A tyrosine on a helix lies at the heart of this site, with a loop phenylalanine and several prolines nearby and charged strand residues to one side. The target is a DUF1488 domain-containing protein from Bradyrhizobium.

Target sequence: MTLTSGRFISHEYDRMIVRFSMHDGAREVPCAISTSAMDYLERGPQVRPEQREAQFTRLRDRIEARAASKYRATEFEGTPPGIVLRGIDFRP

Starting nanobody: EVQLVESGGGLVKPGGSLRLSCAASGFTISNYLTAWFRQAPGKEREFVSAILFSGSTNYADSVKGRFTISRDNAKNSLYLQMNSLRAEDTAVYYCAAFELSVRRLGETYWGQGTLVTVSS

Backbone model:
């Protein structure tokens, strides 16, 4: 069992998240990460909305590794359910 | 009406076995990521085992080698075979089904639980 990379879906400014997907075989798994979690992972100047996809791409390996770990533990949340990553998910 | 109904819980001595069943109605269980969770008194609900979309199975470290998850799509049911039971396995066991979808509203269904007590 392993999630594989999916795609960047959108930056949802009003929700302060980036949506992306991963795959479990043919099934596309919905994921999200808070923009604050991304800013925690990559410290620097304030990221503009149009830069969020590039930021996600730079952080992709770390983001996807954590999403995979939550998937293995069936840690889904939200309505509809999916994997949601926040700053707490990257703190020791 | 959509339901998950667990059964098969009970009192068993340490070292014993139980088989839990989870019958789904109102939806097709094979279209969902399905899992067992448990909640012991005073503790948070914890993951036990899942059947992933690929059909692969996953287990919490505390139950690996002792528990086996399975699914019978014809009976629309999920099962948990629990062997070599220990006192720490005492909990209410819950069946869950997750519809994970990028394109549409997904659903999460939970059963009401079945109590497993492992005691001398």

Every structure and outcome here is computed, and none comes from an experiment. Numbering runs sequentially along each chain, without an antibody scheme.

Initially, the binder's Leu33, Leu52 and Leu100 gather around that tyrosine, the target's Tyr71, while framework Phe37 and Phe47 meet target Thr74. Each candidate mutates the incumbent, the best binder so far.

## Positions 30 and 106

Ser30→Leu + Gly106→Asn changes a CDR1 serine with no lasting target contact and a CDR3 glycine that grazes target Pro80 and Pro81. The pair is predicted to be harmful. No reliable binding mode emerges, and neither mutation can be singled out.

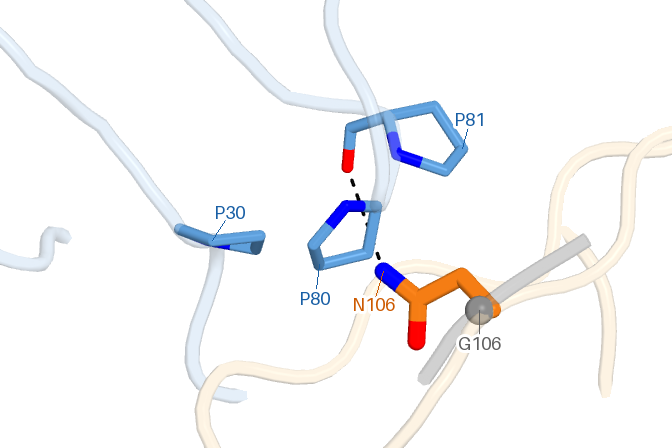
Gly106→Asn near Pro30, Pro80 and Pro81, with the old residue gray, the new orange and the target blue. The close-ups each come from a single predicted structure, whose polar contacts are dashed; some don't hold up in repeat predictions, and the text doesn't count them.

## Isoleucine at 98

Phe98→Ile removes a CDR3 ring resting on target Thr74 and Phe76. The candidate is far inferior by the score and cannot be placed with confidence. A shorter, branched side chain probably cannot reproduce the packing between two aromatic rings.

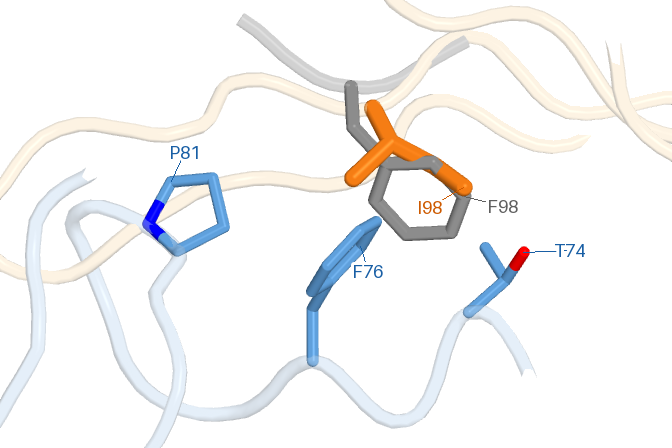
Phe98→Ile, overlaid on the earlier pose, with target Thr74, Phe76 and Pro81.

## Positions 98 and 101

Phe98→Trp + Ser101→Gly enlarges that same ring and removes a serine brushing target Pro30. This is predicted to be very harmful, leaving no convincing complex. The indole may be too bulky, or glycine may loosen CDR3.

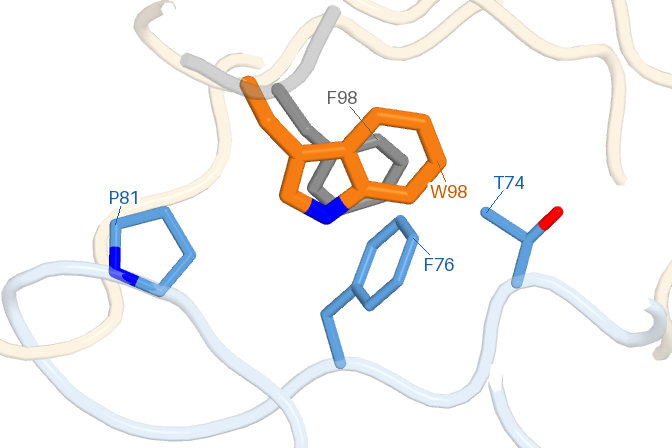
Phe98→Trp, overlaid on the earlier pose, with target Thr74, Phe76 and Pro81.

## Glycine at 58

Asn58→Gly deletes a CDR2 side chain that hydrogen-bonds to the backbone of target Arg72. The result is inferior by the score. Glycine makes no steady contact, which suggests that the amide helps secure CDR2 against the helix.

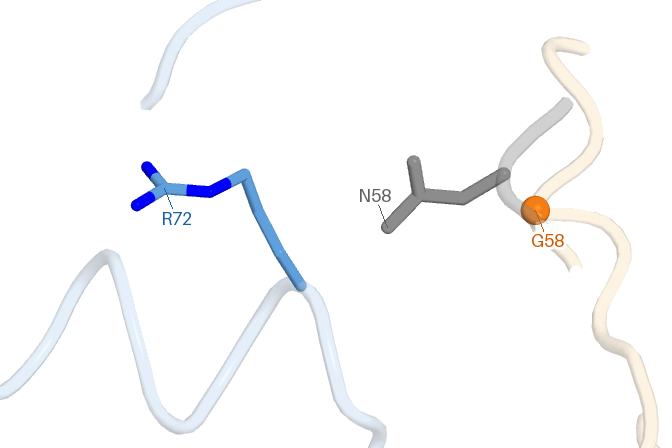
Asn58→Gly beside target Arg72.

## Tyrosine at 53

Phe53→Tyr adds a hydroxyl to a CDR2 residue that lies against target Asp24 and Arg27 and makes a backbone hydrogen bond to Asp24. The mutation is predicted to be helpful, and this candidate becomes the incumbent.

Tyrosine keeps both packing partners, though the backbone bond drops out. Target Thr74 trades contact with binder Phe98 for Leu33, and binder Val102 loses its backbone bond to target Arg19. A more polar ring plausibly suits these charged neighbours, although the contacts alone do not explain the gain.

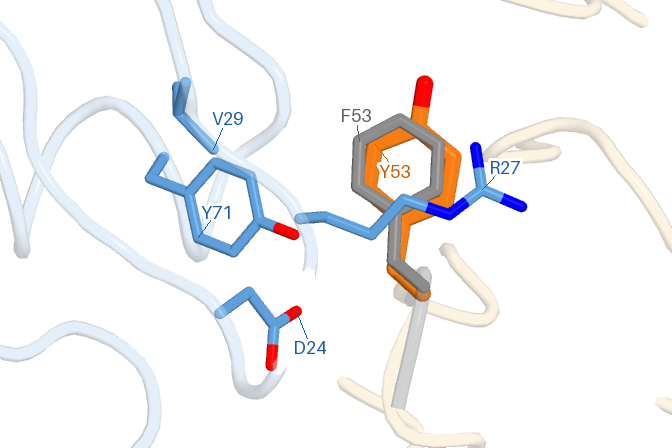
Phe53→Tyr with target Asp24, Arg27, Val29 and Tyr71.

## Leucine at 98

Phe98→Leu replaces the ring, now resting only on target Phe76, with an aliphatic group. By the score it is far inferior, and its placement is uncertain. Hydrophobicity alone appears insufficient here.

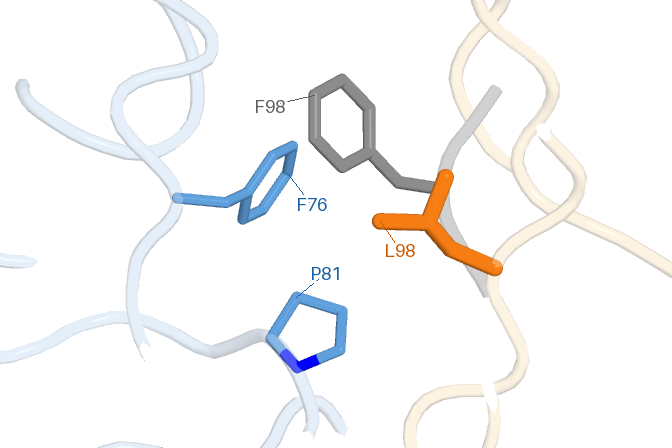
Phe98→Leu beside target Phe76 and Pro81.

## Positions 53 and 100

Tyr53→Arg + Leu100→Asp alters the ring against target Asp24 and Arg27, and the CDR3 leucine nestled among target Pro30, Tyr71, Phe76 and Pro81. The combination is predicted to be severely harmful, with no dependable pose. Burying a carboxylate among those rings is probably costly, though the new arginine could also repel target Arg27.

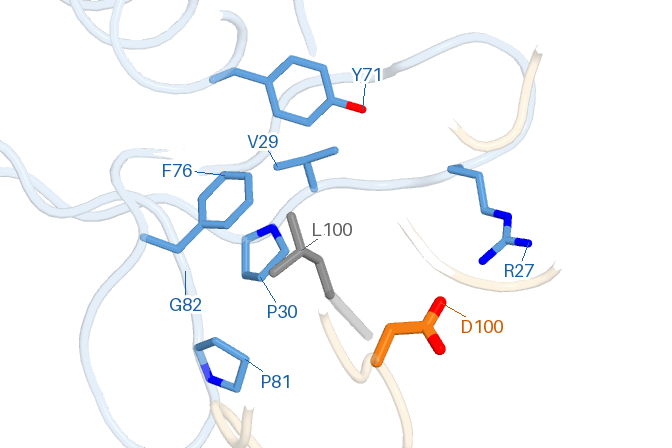
Leu100→Asp, overlaid on the earlier pose, with target residues including Pro30, Tyr71, Phe76 and Pro81.

## Positions 52 and 100

Leu52→Trp + Leu100→Tyr enlarges two leucines, the first touching target Thr2 and Tyr71, the second occupying that hydrophobic hollow. The candidate is much inferior by the score and finds no clear binding mode. Crowding around target Tyr71, from either side, is a reasonable guess.

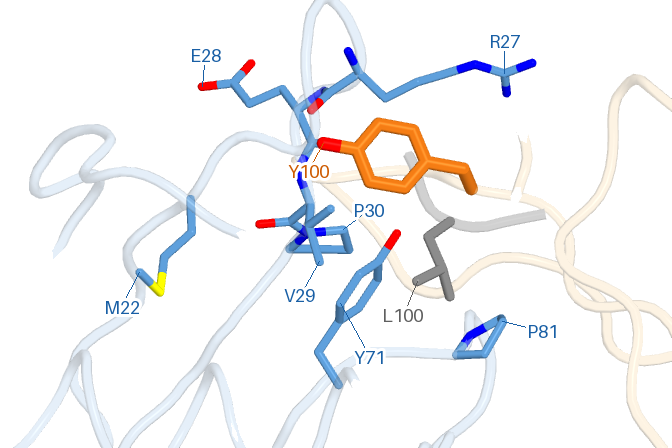
Leu100→Tyr, overlaid on the earlier pose, with target residues including Pro30, Tyr71 and Pro81.

## Positions 31 and 52

Asn31→Asp + Leu52→His changes a CDR1 residue with a backbone hydrogen bond to target Arg27, and the leucine on target Thr2 and Tyr71. Together they are predicted to be very harmful. The complex is poorly defined; histidine may be too polar for this spot, but the added charge remains a suspect too.

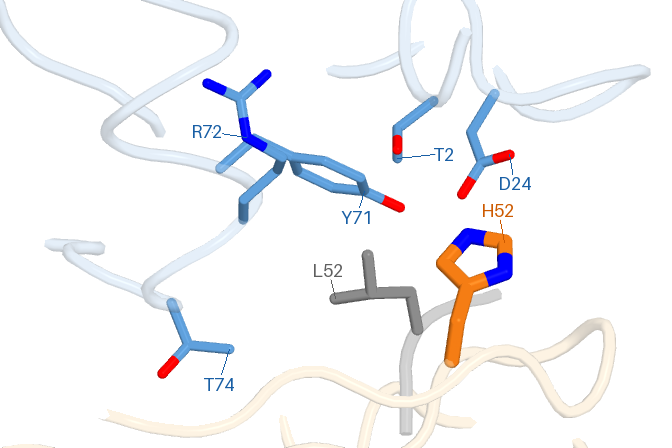
Leu52→His, overlaid on the earlier pose, with target Thr2, Asp24, Tyr71, Arg72 and Thr74.

## Valine at 108

Thr108→Val swaps a hydroxyl for a methyl where CDR3 skims target Pro81. It is predicted to be harmless but no advance, so the incumbent stays. Valine has no stable target contact, as befits a peripheral position, and target Thr74 shifts from binder Leu33 back to Phe98.

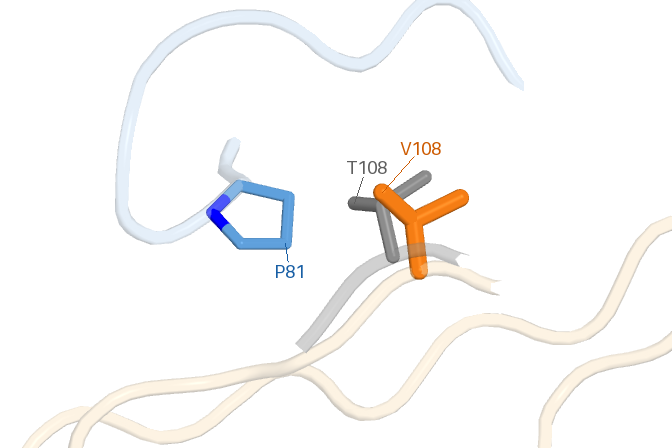
Thr108→Val near target Pro81.

## Another pair at 98 and 101

Phe98→Tyr + Ser101→Ile modifies the ring on target Phe76 and a serine lightly touching target Glu28 and Pro30. This candidate is far inferior by the score, without a trustworthy pose. The hydroxyl may lack room or a partner, or the branched isoleucine may distort the loop.

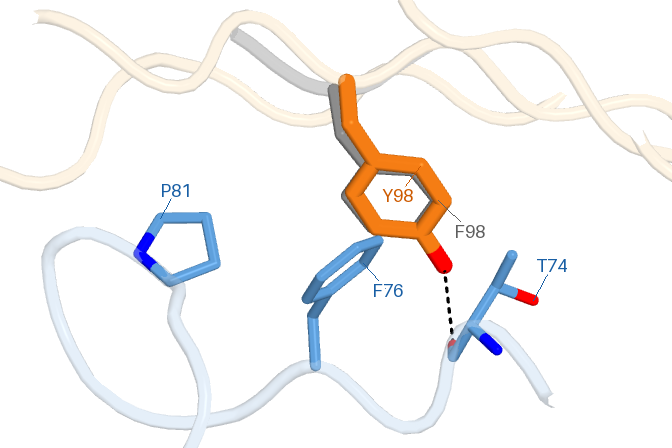
Phe98→Tyr with target Thr74, Phe76 and Pro81.

## Isoleucine at 98, with Tyr53

Phe98→Ile again removes the ring from target Phe76, now in a binder carrying Tyr53. Once more it is predicted to be strongly harmful, and the pose is unresolved. The gain in CDR2 apparently cannot compensate for losing this ring.

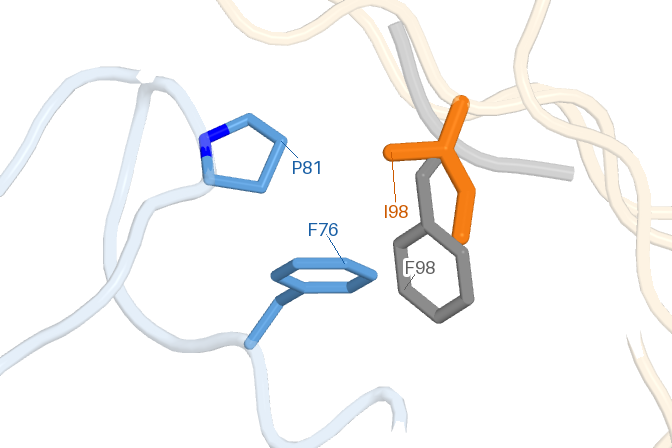
Phe98→Ile beside target Phe76 and Pro81.

## Positions 33 and 34

Leu33→Thr + Thr34→Val changes a CDR1 leucine spanning target Tyr71, Thr74 and Phe76, along with a neighbour that has no regular target contact. The pair is greatly inferior by the score and yields no credible complex. Threonine is probably too short and polar to cover those aromatic rings.

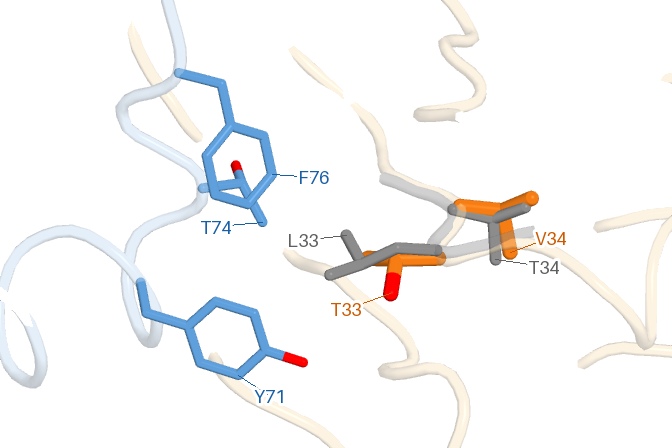
Leu33→Thr + Thr34→Val, overlaid on the earlier pose, with target Tyr71, Thr74 and Phe76.

## Valine at 34

Thr34→Val now changes that noncontacting neighbour alone. It is predicted to be harmless, about level with the incumbent, and is not retained. Valine also stays off the target, while target Thr74 passes from binder Leu33 to Phe98. This points to Leu33→Thr as the main cause of the previous loss.

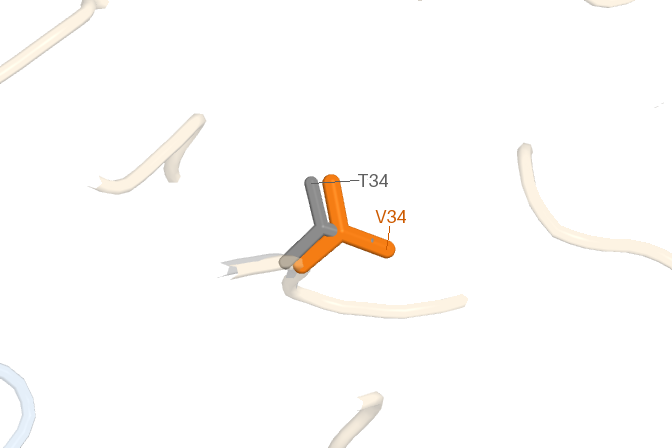
Thr34→Val, with no target residue near enough to draw.

## Phenylalanine at 52

Leu52→Phe puts a ring where leucine meets target Thr2 and Tyr71. The candidate is superior by the score and takes over as incumbent.

Phenylalanine keeps both contacts and also reaches target Arg72 and Thr74. The binder's backbone bond to target Arg27 moves from Asn31 to Leu100, while binder Leu33 and Asn58 give up packing on target Thr74 and Arg72, respectively. A flat, nonpolar ring of this size seems to cover the helix better. Tryptophan and histidine came with other mutations, so their own fit is unknown.

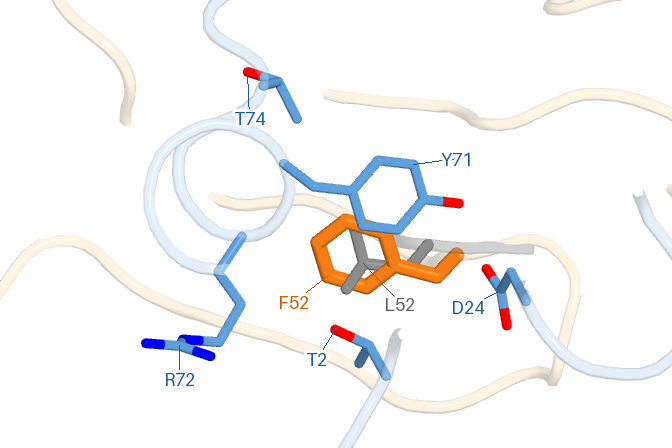
Leu52→Phe with target Thr2, Asp24, Tyr71, Arg72 and Thr74.

## Positions 53 and 107

Tyr53→Ala + Glu107→Tyr truncates the tyrosine lying on target Asp24 and Arg27, its backbone bond to Asp24 now restored, and replaces a glutamate grazing target Pro81. The change is predicted to be highly harmful, and the binder has no assured position. Losing the ring at 53 is a likely cause, though added bulk at 107 may contribute.

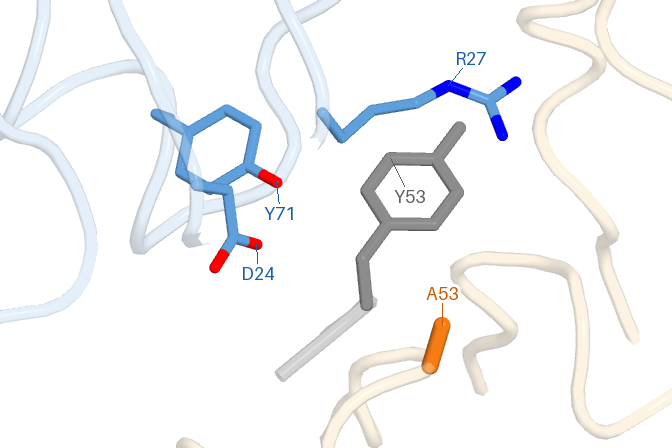
Tyr53→Ala, overlaid on the earlier pose, with target Asp24, Arg27 and Tyr71.

## Positions 29 and 107

Ile29→Leu + Glu107→Lys alters a CDR1 residue without steady target contact and reverses the charge that grazes target Pro81. The pair is predicted to be helpful, and both mutations enter the incumbent.

Leu29 stays off the target, Lys107 still only brushes Pro81, and binder Asn31 regains its backbone bond to target Arg27. Better CDR1 packing or more favorable electrostatics could be responsible, but the direct contacts explain little and neither mutation is isolated.

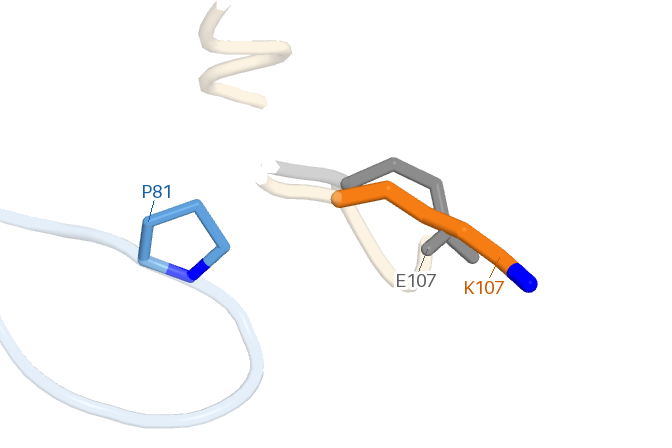
Glu107→Lys near target Pro81.

## Positions 54 and 56

Ser54→His + Ser56→Leu enlarges two CDR2 serines in glancing contact with target Asp24 and Met1, respectively. By the score, the result is far inferior. Yet histidine packs against Asp24 and hydrogen-bonds to it, and leucine settles on Met1. Binder Val102 does lose target Ile9, so the added bulk may shift the binder at CDR3's expense. New contacts need not mean a better interface.

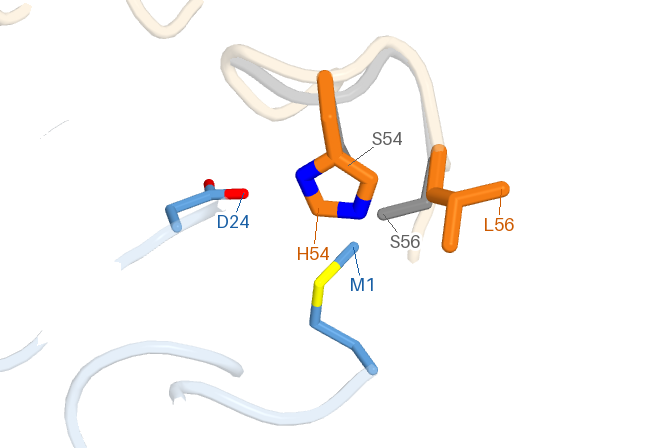
Ser54→His + Ser56→Leu with target Met1 and Asp24.

## Positions 52 and 102

Phe52→Thr + Val102→Tyr shrinks the residue covering target Tyr71, Arg72 and Thr74, and enlarges the one against target Ile9, Glu28 and Pro30. This is predicted to be very harmful, with no well-defined complex. Lost helix coverage, crowding against the strands, or both could account for it.

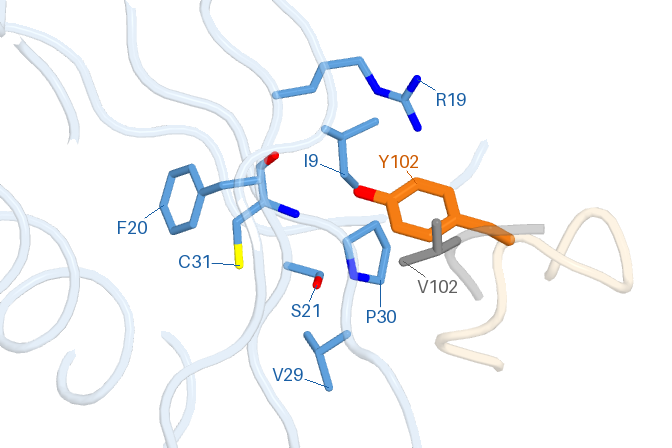
Val102→Tyr, overlaid on the earlier pose, with target residues including Ile9, Arg19 and Pro30.

## What the target asks of a binder

The best design carries Ile29→Leu + Leu52→Phe + Phe53→Tyr + Glu107→Lys. It is far superior to the start by the score, and its interface is confidently predicted.

Final sequence: EVQLVESGGGLVKPGGSLRLSCAASGFTLSNYLTAWFRQAPGKEREFVSAIFYSGSTNYADSVKGRFTISRDNAKNSLYLQMNSLRAEDTAVYYCAAFELSVRRLGKTYWGQGTLVTVSS

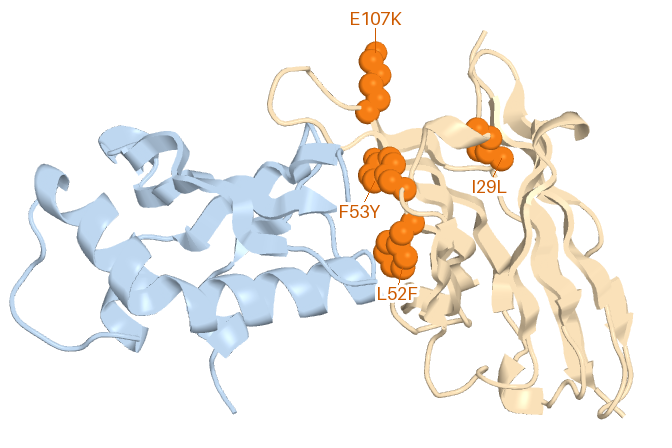
The final complex, with the target pale blue, the binder pale orange and the mutated side chains as orange spheres.

The predictions favor a closely fitted hydrophobic core, with binder Leu33, Phe98 and Leu100 on the target's Tyr71 and Phe76 patch. The evidence is clearest at 98, where neither leucine nor isoleucine can replace phenylalanine. In CDR2 they favor Phe52 against the helix, Tyr53 beside target Asp24 and Arg27, and Asn58 bonded to the backbone of target Arg72. Binder Val102 meets the strands, while Asn31, Phe47 and Leu105 complete the interface. Leu29 and Lys107 are favored as a pair, and valine is tolerated at 34 or 108.

The predictions argue against polar replacements at binder positions 33, 52 and 100, loss of the ring at 53, and extra bulk at 54, 56, 98, 100 or 102. These warnings come from paired mutations, so each is less certain than the case for keeping Phe98 and Asn58.